The target is a calcineurin-like phosphoesterase domain-containing protein from Bacteroides.

Target sequence: MRYYLEYKMNHSNTFSLSFPEAKTIIVSGDIHGDFNQLVFKLCIQYKLTDTLLIVAGDCGFGFEKKEYYEQMVRRNTKRMNQANNWIVFVRGNHDNPVYFEGTTFSYKRFIAVPDYTILQACNHSILCVGGAISIDRNYRINE

Starting nanobody, numbered sequentially along the chain: QVQLQESGGGLVQPGGSLRLSCAASGTDFEYRSMGWYRQAPGKERELVASIIPDVGTKYAESVEGRFTISRDNVKNTLYLQMNSLKPEDTAMYYCRDDPRESWGQGTQVTVSS

All structures here are computed, and every gain or loss in binding is a prediction rather than a measurement.

## Mutant 1: V55I

The starting design is the first reference. Its V55, in CDR2, rests against target F19 and forms a backbone hydrogen bond with target S18. What does a slightly larger isoleucine do here?

Result: Predicted binding is greatly reduced, and the mutant cannot be placed reliably on the target. The extra carbon may crowd the backbone pairing.

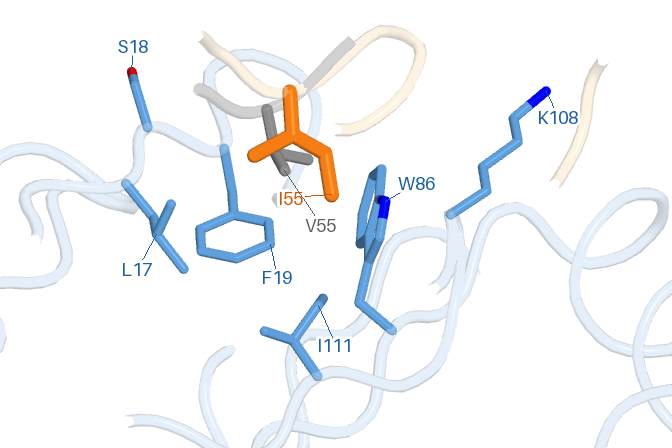
V55I beside target S18 and F19, with the old side chain gray, the new one orange and target residues blue. Here and below, any dashes link polar atoms that lie close in one sampled model; only those that persist from model to model count as bonds in the text.

## Mutant 2: P99V

P99 in CDR3 lies against target Y107, and its backbone hydrogen-bonds to target K66. How does valine compare?

Result: The mutant ranks far worse, with no dependable binding geometry. Valine is similarly nonpolar but lacks the ring that probably holds this loop in shape.

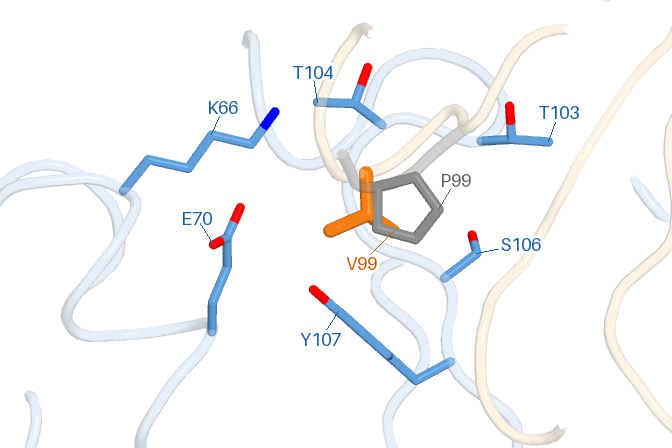
P99V with target K66 and Y107.

## Mutant 3: D98I

D98 in CDR3 touches T103, in a target loop. What happens when hydrophobic isoleucine replaces the acid?

Result: It underperforms badly in silico, and its position on the target is uncertain. This spot may need a small polar side chain.

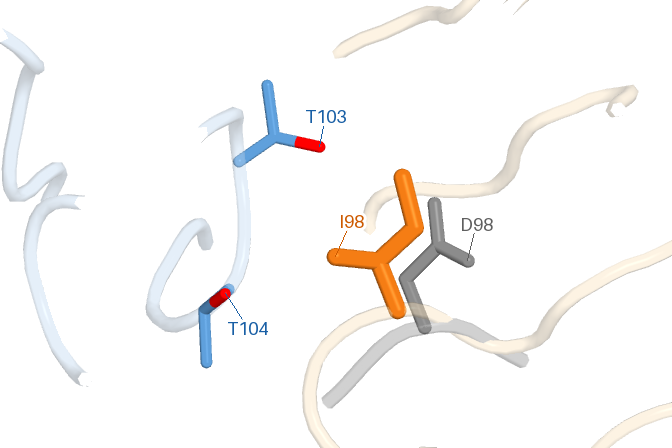
D98I near target T103 and T104.

## Mutant 4: I52L

I52 in CDR2 sits against the target strand residues L17, S106 and I111. Does its isomer leucine behave differently?

Result: Predicted binding falls sharply, and no trustworthy complex emerges. Since size and hydrophobicity hardly change, the fit probably depends on where the side chain branches.

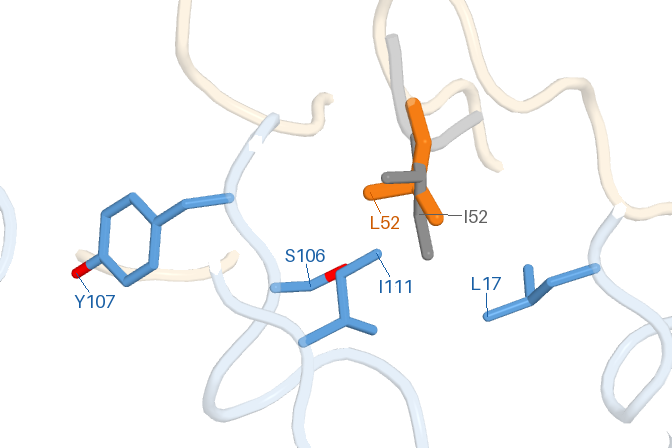
I52L among target L17, S106 and I111.

## Mutant 5: D54W

D54 in CDR2 forms a salt bridge with K108, in a target loop. How does a large aromatic side chain fare here?

Result: The mutant ranks far below the reference and has no well-defined docking. Tryptophan cannot pair charges with the lysine, a likely cause, and its bulk may add to the cost.

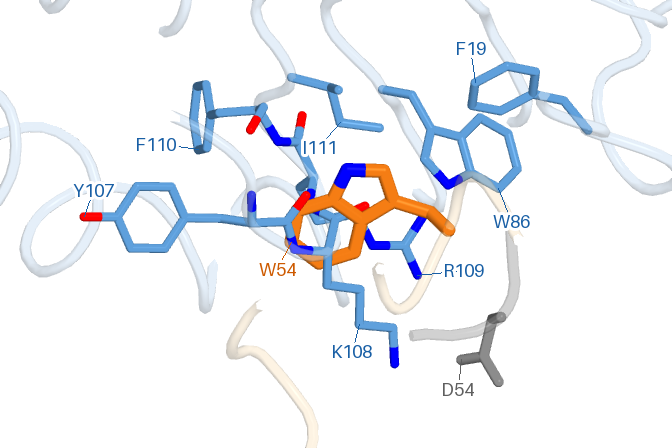
D54W laid onto the earlier design's pose, near target W86, K108 and R109.

## Mutant 6: P53Y

The neighboring binder residue, P53, also leans on target K108. What is the effect of tyrosine?

Result: There is a large drop in predicted binding, leaving the arrangement of the complex unresolved. Losing proline may loosen the CDR2 turn that presents D54.

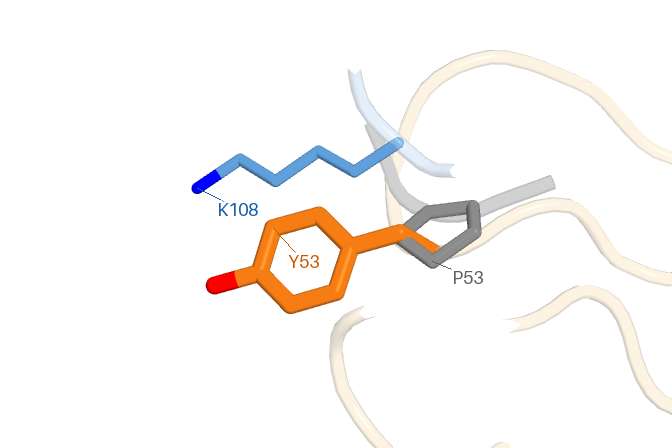
P53Y beside target K108.

## Mutant 7: D98L

Binder D98, against target T103, now becomes leucine. How does this differently branched hydrophobe compare with the reference?

Result: It ranks worse, though by less than isoleucine, and again lacks a reliable placement. Both results suggest that a purely nonpolar side chain is a poor match here.

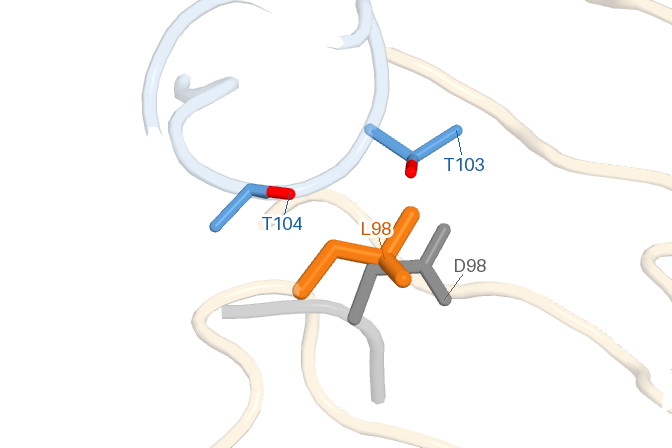
D98L near target T103 and T104.

## Mutant 8: S33V

S33 in CDR1 nestles against target S106, pairing backbone to backbone and also hydrogen-bonding to that backbone through its side chain. What does valine change?

Result: Predicted binding is much reduced, and the binding mode becomes unclear. A branched side chain may keep the two backbones from approaching closely.

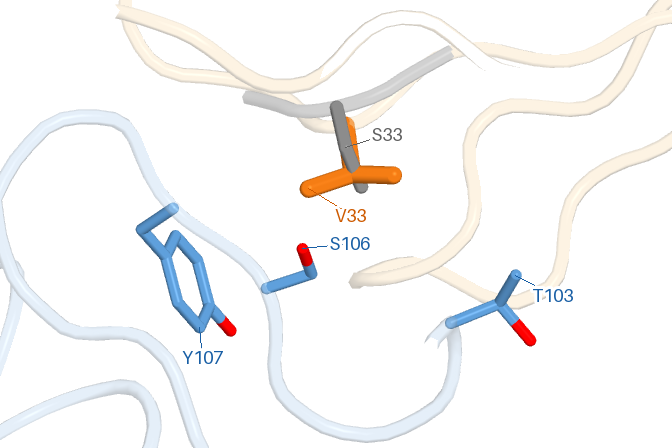
S33V laid onto the earlier design's pose, with target T103, S106 and Y107.

## Mutant 9: P99G

Binder P99 contacts target K66 and Y107. What follows when glycine removes its side chain?

Result: The mutant underperforms by a wide margin in silico, with no credible docked structure. Glycine adds flexibility and offers Y107 little surface. Together with valine, this points to a need for the proline ring itself.

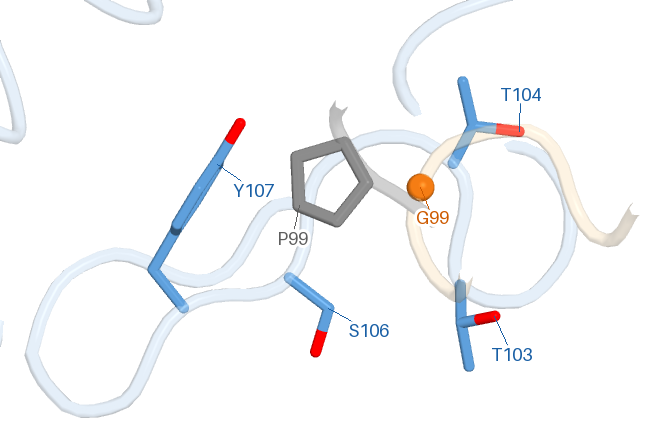
P99G near target S106 and Y107.

## Mutant 10: P53E

Binder P53 lies against the positively charged target K108. How does a negative glutamate do in its place?

Result: It ranks far worse, and the model cannot settle on a complex. As with tyrosine, the loss of a compact, rigid residue seems to outweigh any new interaction.

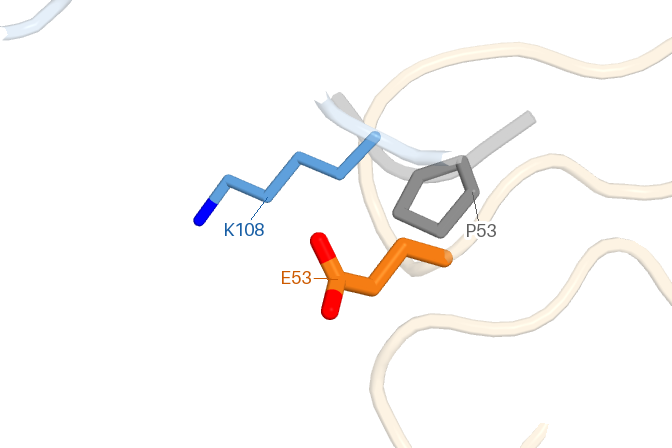
P53E beside target K108.

## Mutant 11: R96L

R96, at the base of CDR3, only grazes target T103. What happens when it becomes leucine?

Result: Predicted binding drops steeply, and the nanobody's placement is in doubt. So faint a contact does not explain this; the arginine may instead support the binder's own loop.

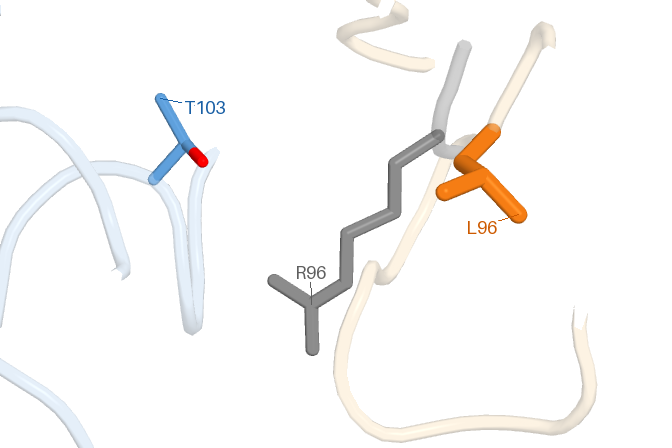
R96L near target T103.

## Mutant 12: Y31Q

Y31 in CDR1 lies on T77 and N81 of a target helix, while its backbone hydrogen-bonds to that of target K108. How does glutamine compare with the aromatic ring?

Result: Predicted binding is improved, and this mutant becomes the reference. Q31 keeps the T77 contact and the backbone bond, and now hydrogen-bonds to N81. A flexible amide plausibly suits this polar patch better than a bulky ring.

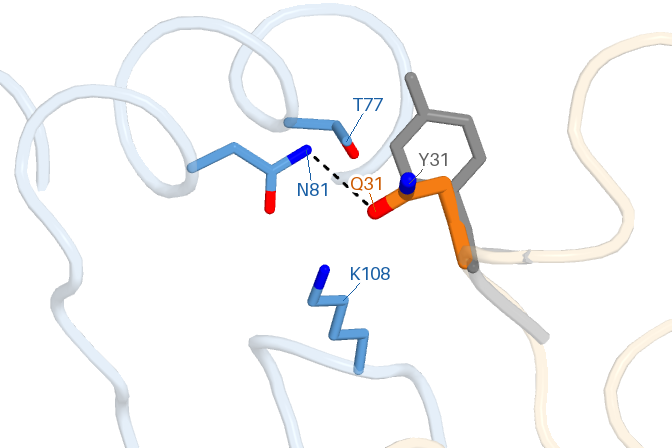
Y31Q with target T77, N81 and K108.

## Mutant 13: D98N

In the Y31Q reference, binder D98 still touches target T103. What does removing the charge while keeping the shape do?

Result: The mutant outperforms the reference in silico, so D98N is carried forward with Y31Q. N98 still touches T103, while binder S33 loses its side-chain hydrogen bond to the backbone of target S106. These contacts do not account for the gain. A neutral amide may be easier to bury than an acid, while keeping the polarity that isoleucine and leucine lack.

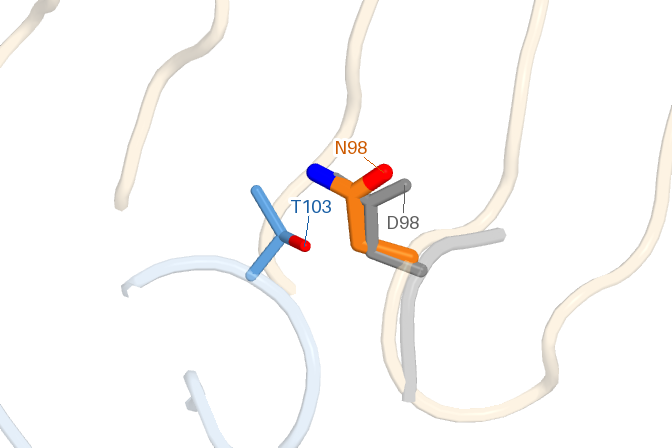
D98N beside target T103.

## Mutant 14: S33I

In the Y31Q/D98N reference, binder S33 retains its close contact and backbone pairing with target S106. How does isoleucine fare here?

Result: It ranks much worse and yields no convincing complex. The serine's side-chain bond to S106 is already absent from the reference, so crowding is the likelier explanation, as it is for valine.

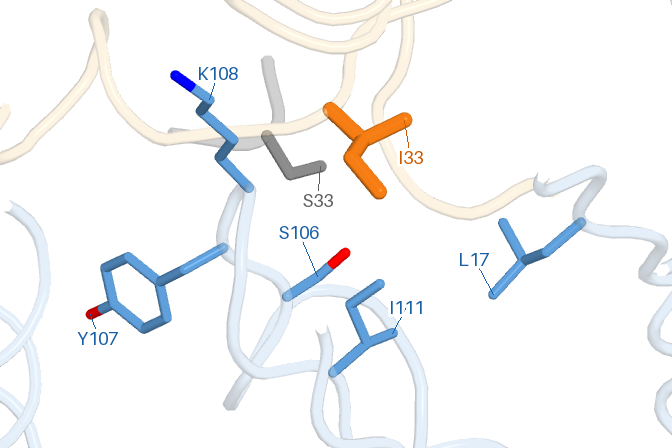
S33I near target L17, S106 and Y107.

## Mutant 15: D54V

Binder D54 keeps its salt bridge to target K108 in the reference. What does a small hydrophobic valine do?

Result: Predicted binding is strongly reduced, with the docking left uncertain. Valine and tryptophan differ greatly in size, yet both remove the charge pair, which is probably the main loss.

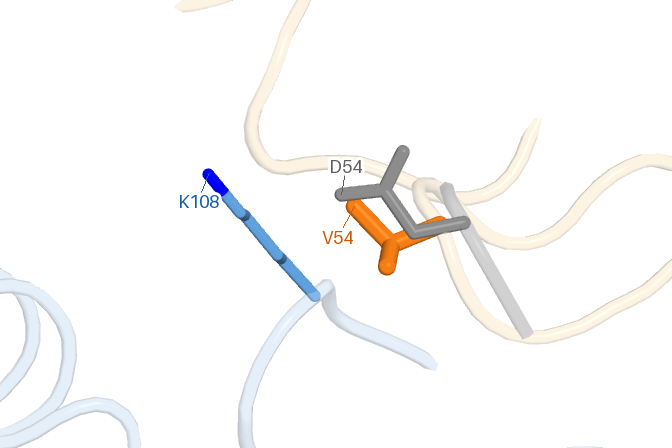
D54V beside target K108.

## Mutant 16: R32N

R32 in CDR1 forms a salt bridge with target E70 in the starting design, but in the current reference it rests on target Y107 without that bridge. How does a shorter, neutral asparagine compare?

Result: The mutant ranks better and becomes the reference. N32 keeps the Y107 contact. Elsewhere, binder V55 gains a contact with target I111, and binder Q31 loses its hydrogen bond to target N81. Removing a long side chain with an unpaired charge may let the nanobody settle differently.

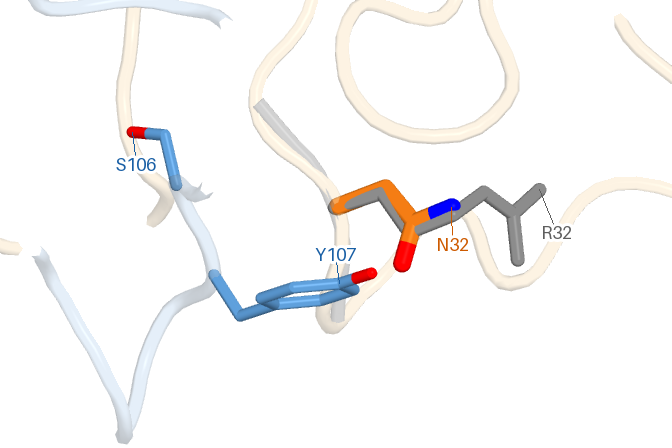
R32N with target S106 and Y107.

## What this target wants

The best design is Y31Q/R32N/D98N, which ranks far better than the start and has a confidently predicted interface.

Final sequence: QVQLQESGGGLVQPGGSLRLSCAASGTDFEQNSMGWYRQAPGKERELVASIIPDVGTKYAESVEGRFTISRDNVKNTLYLQMNSLKPEDTAMYYCRDNPRESWGQGTQVTVSS

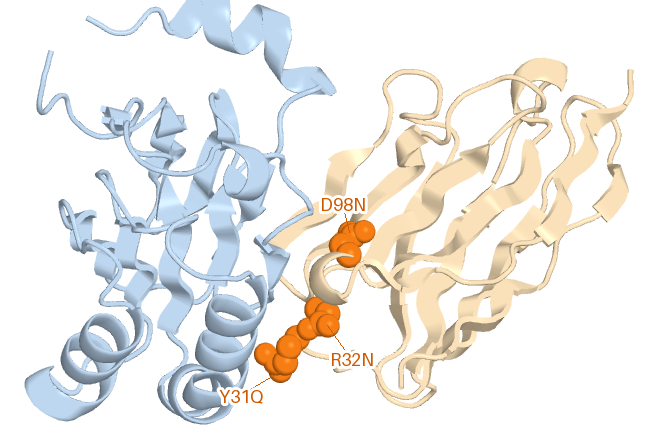
The final complex, with the target pale blue, the binder pale orange and the side chains at Y31Q, R32N and D98N as orange spheres.

The predictions favor keeping the backbone hydrogen bonds from binder positions 31, 33 and 55 to target K108, S106 and S18, respectively. Position 33 appears to need a small residue such as serine.

In CDR2, they favor closely fitted hydrophobes: I52 against target F15 and I111, and V55 against target L17, F19 and I111. Between them, rigid P53 and acidic D54 engage target K108. In CDR3, proline is preferred at 99, against target Y107 and K66, and arginine at 96, for reasons the contacts leave open. Binder K58 on target F15 and the salt bridge from binder E101 to target K66 also persist, though neither is tested by mutation.

Neutral amides are favored at binder positions 31, 32 and 98, facing target T77, Y107 and T103. Their benefit need not come from new hydrogen bonds, since even the one from Q31 to N81 is absent in the final model.

The predictions argue against replacing either proline, removing the acid at 54, or putting branched hydrophobes at 33, 96 or 98. They also discourage seemingly conservative swaps such as I52L and V55I, where exact shape appears to matter.